# Tuning a minibinder for a MarR family regulator

The target was a DNA-binding MarR family transcriptional regulator from Actinomycetes.

Target sequence: MDKAYETAKTLMELAWWVQRKGPIRSGLEPLPAAERAVLRYLEHHDGAGVTEVGSALNMKTSNVSAVVRALSERGLVEKSSDPRDKRKSLLHRTDLARANKGRIDAAVTGALEEVLGELSPEHRESLFDSLEALSEVASRLRPYG

Starting minibinder sequence: SLTYEDIKNNEFYQIQAMFFMKQFADVLGVDPEEENFSEEKLRKLYTLFAAFLDLEDKGYTDEQIEEIFKKIL

Predicted complex (target, then binder):
Amino acid sequence: MDKAYETAKTLMELAWWVQRKGPIRSGLEPLPAAERAVLRYLEHHDGAGVTEVGSALNMKTSNVSAVVRALSERGLVEKSSDPRDKRKSLLHRTDLARANKGRIDAAVTGALEEVLGELSPEHRESLFDSLEALSEVASRLRPYG
Amino acid sequence: SLTYEDIKNNEFYQIQAMFFMKQFADVLGVDPEEENFSEEKLRKLYTLFAAFLDLEDKGYTDEQIEEIFKKIL
């Protein structure tokens, strides 16, 4: 029991600091939560329609449309026509949005690499050896999809 | 927005509130190693943690949130 609790607390603290230290280094202006959520969804569902996004994120269609408009004005999302129904729009991340994601990911990795360089060789090796086990724990905790 | 009761009734929110307290200890005027809080101090901490989460959700950076807290604390 104590070991499971300590594991959870340690992982939560690690996630807290990684999320704070990494993204700051990207230098990008932060986005409102709704805009971030839409971009994250499109990262894995390129070409999604507005109705699909609304259903996935539990957002009204009018709200999704407003968020998409804001993202389009920032140059982060663009639309295309659905070849099966030209009245529907498909949503895509732009090259700028993909580049921004890459900068955020690099900033997170860079912050972590600095700390890893300060660890003893023994601690670095133990951490890397544990990654597969941690991934399995995460998989078993995930409810599905 | 989270309420004091939401945080008080959820151990994981309480853990996150302590990480928040450690990160912002200077502006909050607290000892980051403090482990014993009066109910009054916990109400203030959890209220500020909820405000922090709302500001973060609106897209404010940690630096901007710190500046806001400096002005109101």
């Amino acid at each position: 029991m104590d070991k499971a609790y300590e594991t959870a607390k340690t992982l939560m603290e690690l996630a807290w600091w990684v999320q704070r230290k990494g993204p700051i280094r990207s230098g990008l202006e932060p986005l409102p939560a709704a805009e971030r959520a839409v971009l994250r969804y499109l990262e894995h569902h390129d070409g999604a329609g507005v109705t699909e996004v609304g259903s996935a994120l539990n957002m009204k269609t009018s709200n999704v449309s407003a968020v998409v408009r804001a993202l389009s004005e920032r140059g982060l999302v663009e639309k295309s026509s659905d070849p099966r129904d030209k009245r529907k729009s498909l949503l895509h991340r732009t090259d700028l949005a993909r580049a921004n994601k890459g900068r955020i990911d690099a900033a997170v990795t860079g912050a972590l690499e600095e700390v890893l360089g300060e660890l003893s060789p023994e601690h670095r090796e133990s951490l890397f050896d544990s990654l597969e086990a941690l991934s399995e724990v995460a998989s078993r905790l995930r409810p599905y999809g | 927005s989270l309420t004091y009761e939401d945080i008080k009734n959820n151990e994981f929110y309480q853990i996150q509130a302590m990480f928040f307290m450690k990160q912002f200890a200077d502006v909050l005027g607290v000892d980051p190693e403090e482990e014993n809080f009066s109910e009054e101090k916990l109400r203030k901490l959890y209220t500020l943690f909820a405000a922090f989460l709302d500001l973060e959700d609106k897209g404010y950076t940690d630096e901007q949130i710190e500046e806001i807290f400096k002005k109101i604390l």

Every structure here was computed, and every verdict on binding is a prediction from a modelled interface, not a measurement.

1. The mutant combining p.Phe19Gln, p.Glu56Arg and p.Asp62Glu ranked far worse than the starting design, which remained the reference. Binder Phe19, in helix 2, had rested against target Met12, Glu13 and Trp16, while binder Glu56 in helix 3 and Asp62 in helix 4 had formed salt bridges with target Arg20. The mutant could not be placed reliably on the target, so its contacts were unknown. Losing an aromatic ring and putting a positive charge beside Arg20 were both plausible causes.

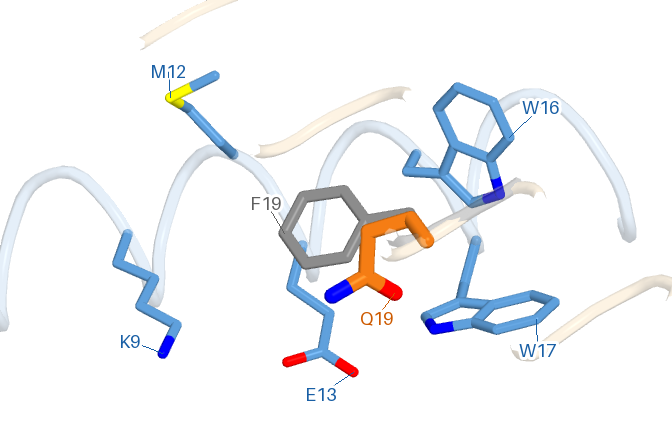
p.Phe19Gln, overlaid on the reference pose near target Met12, Glu13 and Trp16, with the old side chain in gray, the new one in orange and target residues in blue. Each close-up shows one of several predicted models, with close polar atoms joined by dashes; only those that persist from model to model count as bonds in the text.

2. Together, p.Glu11Ala, p.Phe12Tyr, p.Phe20Tyr and p.Phe49Tyr were strongly disfavored by the calculation and were dropped. In the reference, binder Glu11 hydrogen-bonded to target Tyr5, binder Phe12 touched target Met12, and binder Phe20 and Phe49 lay against target Trp16. No trustworthy pose emerged for the mutant. Tyrosine adds a hydroxyl that is costly to bury without a partner, which may have mattered around Trp16, although no mutation was tested separately.

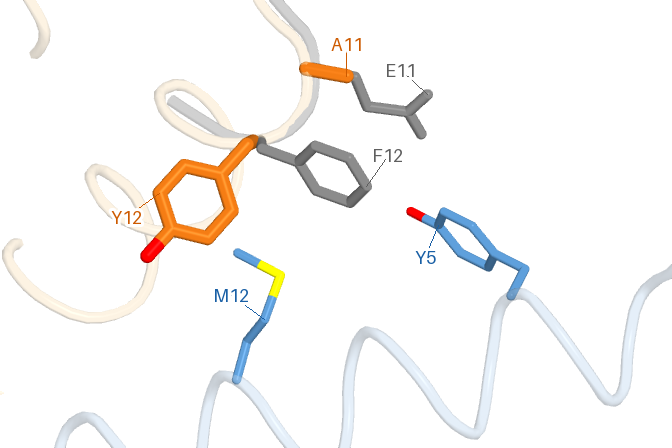
p.Phe12Tyr and p.Glu11Ala, overlaid on the reference pose beside target Tyr5 and Met12.

3. With p.Thr61Ser, predicted affinity rose, and this mutant became the reference. Binder residue 61, in the loop between helices 3 and 4, sat against target Pro30 both before and after. Serine keeps threonine's hydroxyl but lacks its methyl group, so it may have let the loops settle together more easily. The contacts themselves did not explain the gain.

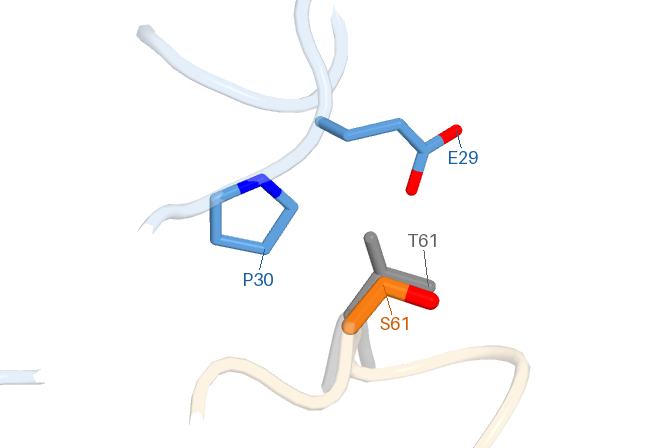
p.Thr61Ser next to target Glu29 and Pro30.

4. The modelled interface deteriorated with p.Gln23Tyr, p.Lys58Glu and p.Asp62Asn, and the reference stood. Binder Gln23, in helix 2, had hydrogen-bonded to target Trp16 and Arg20 while leaning on Trp17, and tyrosine kept only the Trp17 contact. The neutral Asn62 gave up the salt bridge to Arg20 and touched target Ile24 instead. Binder residue 58 merely grazed target Pro32 with either charge. The loss of polar partners for Trp16 and Arg20 seemed the likeliest cause.

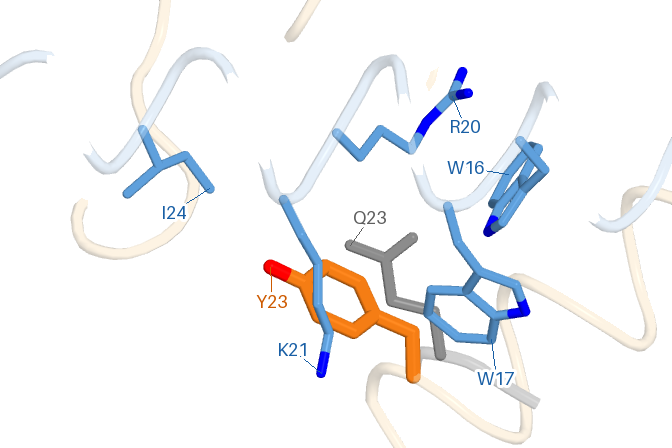
p.Gln23Tyr among target Trp16, Trp17, Arg20 and Ile24.

5. A mutant carrying p.Glu11Pro, p.Ala51Leu and p.Gln64Lys ranked better and took over as the reference. The contacts offered no reason: proline gave up binder Glu11's hydrogen bond and packing with target Tyr5, and binder positions 51 and 64 had no lasting contact with the target in either design. Proline can suit the start of a helix, and leucine can fill space between helices, so the benefit may have come from within the binder. The hydrogen bond to Tyr5, at least, appeared dispensable.

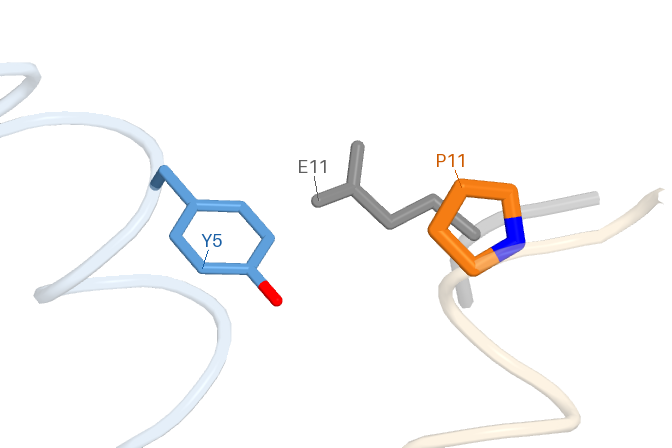
p.Glu11Pro near target Tyr5.

6. Predicted affinity fell sharply with p.Phe12Ile, p.Phe19Glu, p.Phe49His and p.Glu56Lys, and none was kept. The binder's three phenylalanines had helped cover the target patch formed by Met12, Glu13 and Trp16, and Glu56 had paired with target Arg20. The mutant's position on the target was too uncertain to read. On the old pose, Glu19 would have brought an acid close to target Glu13, and Lys56 a base close to Arg20, so repulsion may have compounded the loss of nonpolar surface.

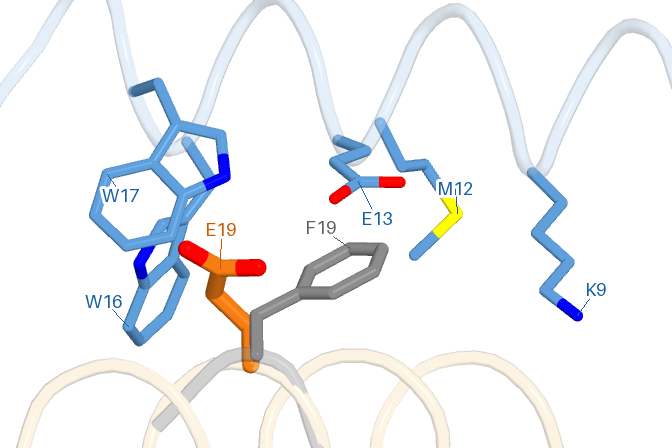
p.Phe19Glu, overlaid on the reference pose near target Met12, Glu13 and Trp16.

7. The single mutation p.Glu33Asp left the ranking about level, and the reference was retained. This binder loop residue had no persistent contact with the target as either acid. Shortening a side chain away from the interface while keeping its charge would be expected to matter little.

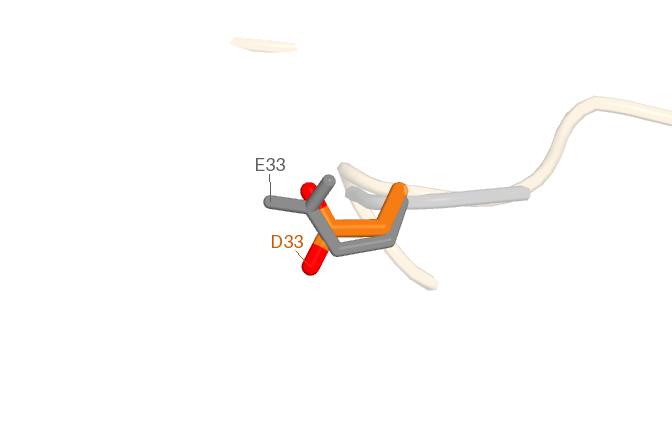
p.Glu33Asp, with no target residue close enough to be drawn.

8. On its own, p.Gln23Trp was computed to be highly unfavorable and was discarded. The new indole lay against target Trp17 and Ile24, but the hydrogen bonds that binder Gln23 had made to target Trp16 and Arg20 disappeared. Glutamine's slim amide can both donate and accept hydrogen bonds, and a larger nonpolar surface was apparently a poor substitute here.

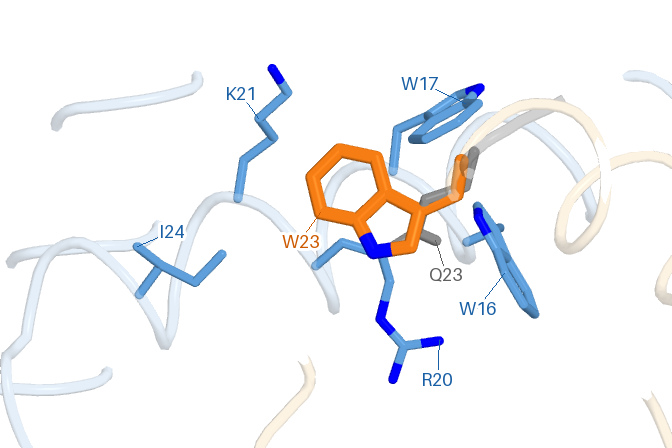
p.Gln23Trp among target Trp16, Trp17, Arg20 and Ile24.

9. The p.Phe52Lys mutant ranked far below the reference and went no further. Binder Phe52, in helix 3, had nestled against target Trp16 and Arg20, a setting that suits a ring able to meet both an indole and an arginine side chain. With lysine, no dependable binding pose was found. Removing the ring and adding a positive charge near Arg20 may each have hurt, and this time the damage could be traced to a single position.

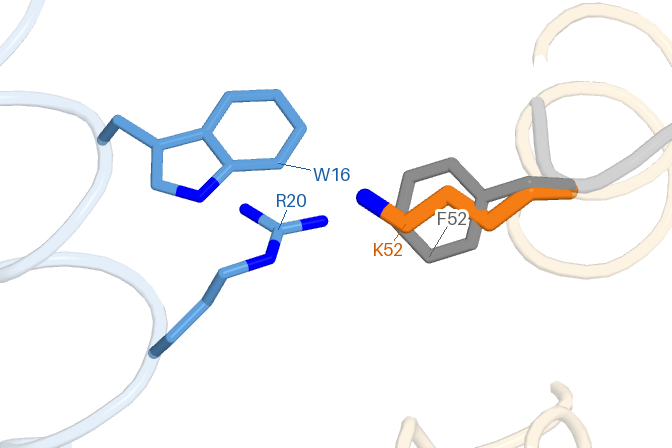
p.Phe52Lys, overlaid on the reference pose beside target Trp16 and Arg20.

10. The calculation disfavored the combination of p.Gln16Leu, p.Glu56Asp, p.Lys58Arg and p.Asp62Glu, so the reference stayed. In binder helix 2, Leu16 kept glutamine's contact with target Met12 and also reached target Trp16. Binder Glu62 preserved the salt bridge to target Arg20 and packed against it, while Arg58 only brushed target Pro32, as lysine had. The clearest loss was at binder position 56, where the shorter acid had just a faint contact with target Arg20 and Arg36. That missing salt bridge may have outweighed the added packing in this combination.

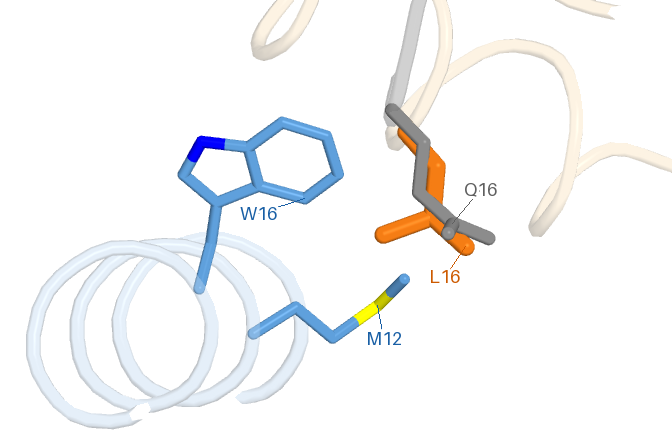
p.Gln16Leu beside target Met12 and Trp16.

11. Introducing p.Gln16Asn, p.Phe19His and p.Tyr60Glu lowered predicted affinity, and the mutant was set aside. Binder Asn16 touched target Trp16 instead of Met12. Binder His19 still met target Glu13 and Trp16, but it too let go of Met12. Binder loop position 60 stayed at the fringe of target Pro30. Smaller, polar side chains probably covered the methionine's nonpolar surface less well.

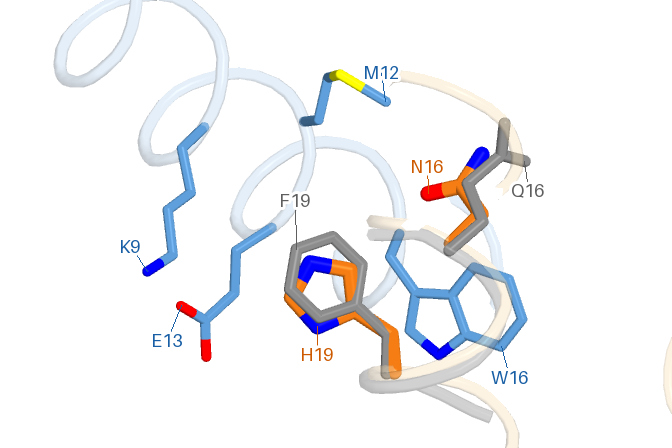
p.Phe19His and p.Gln16Asn near target Met12, Glu13 and Trp16.

12. With p.Gln23Glu, p.Phe37Leu, p.Asp57Glu and p.Lys64Gln, the modelled interface deteriorated greatly, leaving the reference in place. The contacts did not account for so large a fall. Binder Glu23 kept the hydrogen bond to target Trp16 and the packing on Trp17, and even formed a salt bridge with Arg20. Binder Glu57 lost its packing against target Ala33 but kept the backbone hydrogen bond to it. Binder positions 37 and 64 remained out of steady contact. Partly burying a charge or disturbing the binder's fold could have been responsible.

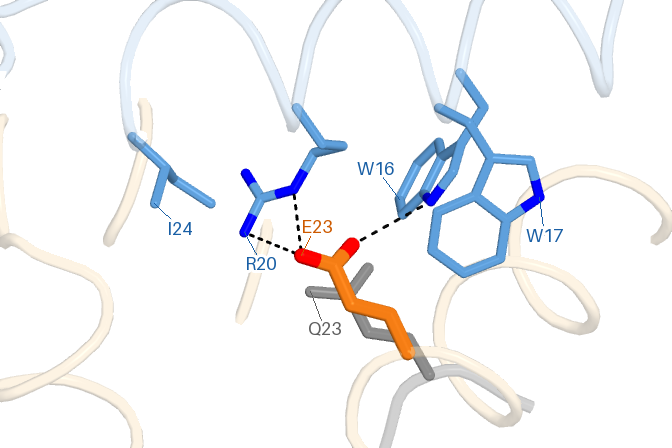
p.Gln23Glu among target Trp16, Trp17, Arg20 and Ile24.

13. Tested alone, p.Gln23Tyr ranked far worse and was not adopted. The ring lay against target Trp17 and Arg20 but did not reproduce binder Gln23's hydrogen bonds to Trp16 and Arg20. This isolated a mutation from mutant 4, although on a newer reference, and echoed the result with tryptophan. The site seemed to prefer a slender, neutral amide to a bulky ring.

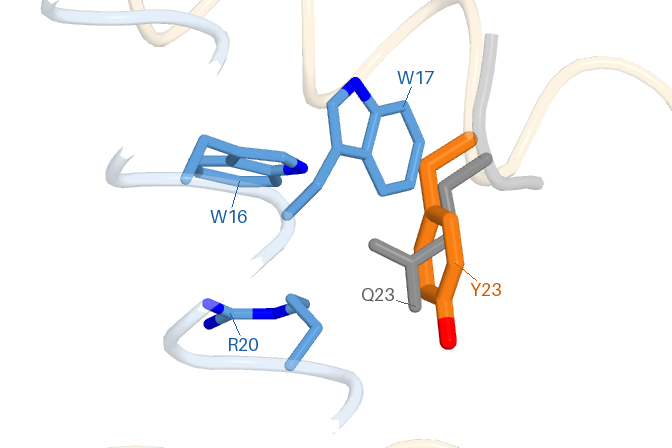
p.Gln23Tyr beside target Trp16, Trp17 and Arg20.

14. Four mutations in binder helix 2, p.Phe12Ile, p.Gln16Arg, p.Phe20Ile and p.Lys22Tyr, were together computed to be very unfavorable and were abandoned. Binder Phe12 and Gln16 had touched target Met12, Phe20 had packed against target Trp16, and Lys22 had just reached target Glu13. The mutant yielded no credible pose. A long, charged arginine beside the nonpolar patch, or the loss of a ring next to Trp16, might have spoiled the fit.

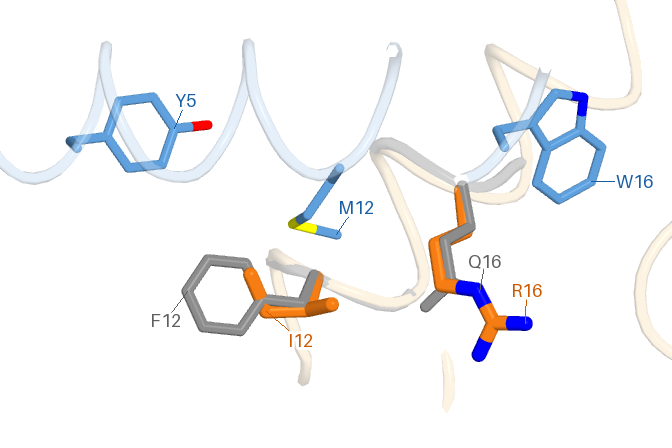
p.Phe12Ile and p.Gln16Arg, overlaid on the reference pose near target Tyr5, Met12 and Trp16.

15. Predicted affinity dropped steeply for p.Gln16Glu, p.Phe19Tyr, p.Phe20Asn and p.Phe49Met, and the reference was unchanged. Binder Gln16 had met target Met12, and all three phenylalanines had pressed against target Trp16. Again, the model could not settle on how the mutant would bind. Making this face more polar while stripping rings from around the tryptophan was a plausible cause, but no single mutation could be blamed.

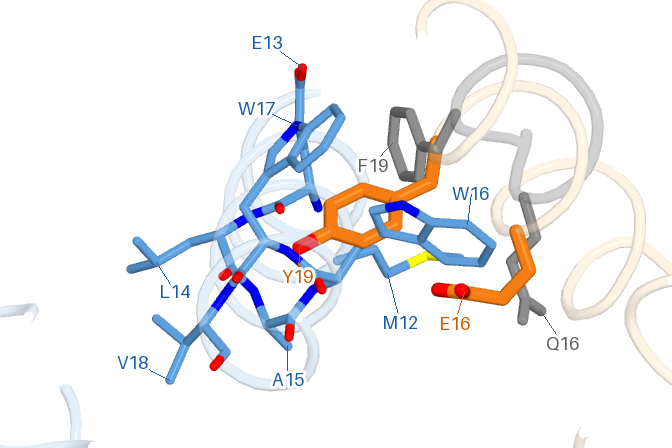
p.Phe19Tyr and p.Gln16Glu, overlaid on the reference pose near target Met12, Glu13, Trp16 and Trp17.

16. The mutant with p.Gln23His, p.Phe49Tyr and p.Asp57Asn was heavily disfavored and was not carried forward. Binder His23 touched target Trp17 but lost the hydrogen bonds to Trp16 and Arg20, and binder Tyr49 no longer held Phe49's contact with Trp16. Binder Asn57 preserved both the packing and the backbone hydrogen bond with target Ala33. Suspicion therefore fell mainly on positions 23 and 49, each of which had loosened its hold on the same tryptophan.

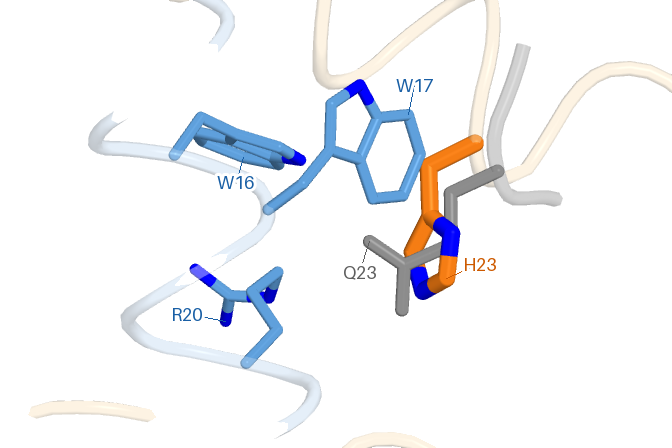
p.Gln23His beside target Trp16, Trp17 and Arg20.

17. Combining p.Phe12Ala, p.Met18Phe, p.Met21Lys and p.Glu56Asp improved the modelled interface, and this mutant became the reference. Binder Ala12 only skimmed target Met12, while binder positions 18 and 21 had no stable target contact before or after. Unlike in mutant 10, binder Asp56 held the salt bridge to target Arg20, suggesting that its reach depended on the surrounding residues. Elsewhere, binder Lys22 gained a salt bridge to target Glu13, and Gln23 lost its hydrogen bond to Arg20. A small shift in fit may have helped, though no one mutation could take the credit.

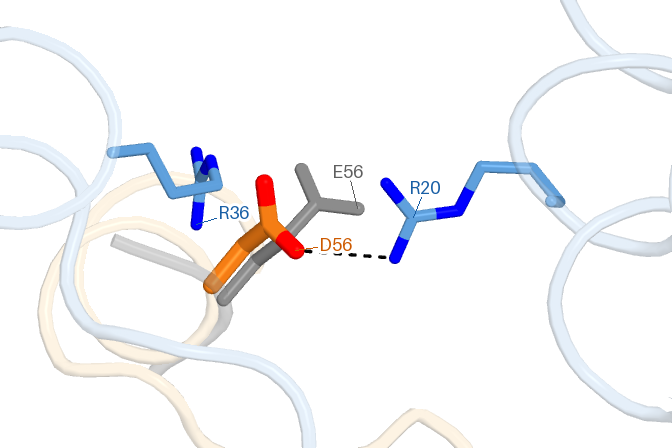
p.Glu56Asp near target Arg20 and Arg36.

18. The p.Lys58Gln mutant ranked worse, and lysine was retained. This residue in binder helix 3 made only a glancing contact with target Pro32 in either form, so the contacts left the result unexplained. Lysine may have contributed through longer-range electrostatics or by supporting the binder's own structure.

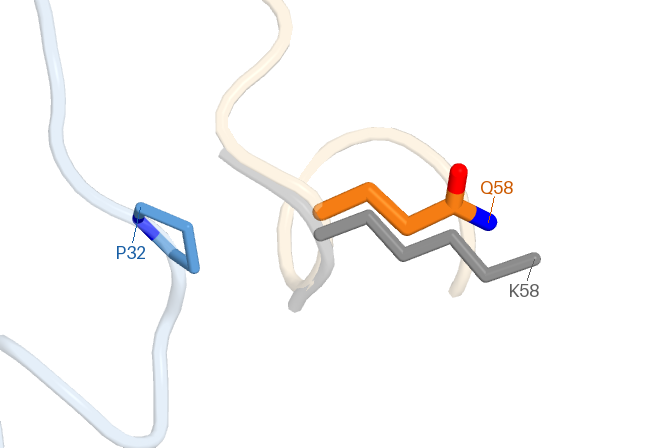
p.Lys58Gln near target Pro32.

The best design overall was mutant 17, which ranked far better than the start and had a confidently predicted interface. It carried p.Glu11Pro, p.Phe12Ala, p.Met18Phe, p.Met21Lys, p.Ala51Leu, p.Glu56Asp, p.Thr61Ser and p.Gln64Lys.

Final minibinder sequence: SLTYEDIKNNPAYQIQAFFFKKQFADVLGVDPEEENFSEEKLRKLYTLFALFLDLDDKGYSDEKIEEIFKKIL

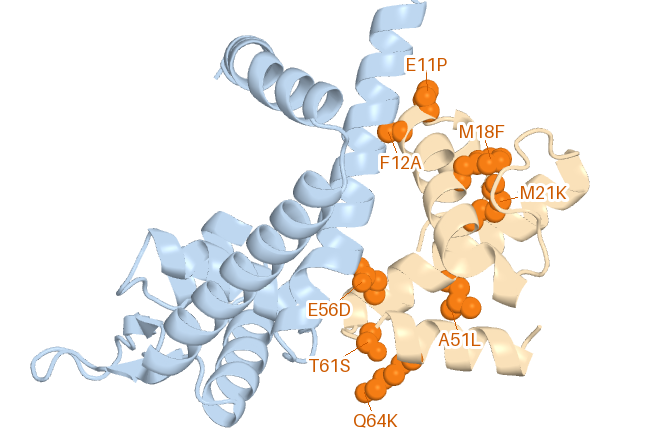
The final complex, with the target in pale blue, the binder in pale orange and side chains that differ from the start as orange spheres.

The predictions favored a binder that surrounded target Trp16 with nonpolar rings, supplied by Phe19, Phe20, Phe49 and Phe52. Every mutant that altered one of these ranked lower, although only Phe52 was tested alone. Binder Ile15 and Phe19 extended the cover over target Met12, with Ile15 also reaching Tyr5, whereas the ring at binder position 12 and the acid at 11 could be spared. At position 23, the calculation preferred glutamine, hydrogen-bonded to Trp16 and lying against Trp17 and Arg20.

Around that core, the favored design matched the target's charges: binder acids at 56 and 62 met Arg20, Lys22 met Glu13, and Glu35 met Lys9. At the edge, binder Asp57 made a backbone hydrogen bond to target Ala33, serine at 61 suited target Pro30, and lysine was preferred at 58. The predictions argued against polar replacements for the rings around Trp16, aromatic side chains at position 23, and binder positive charges aimed at Arg20.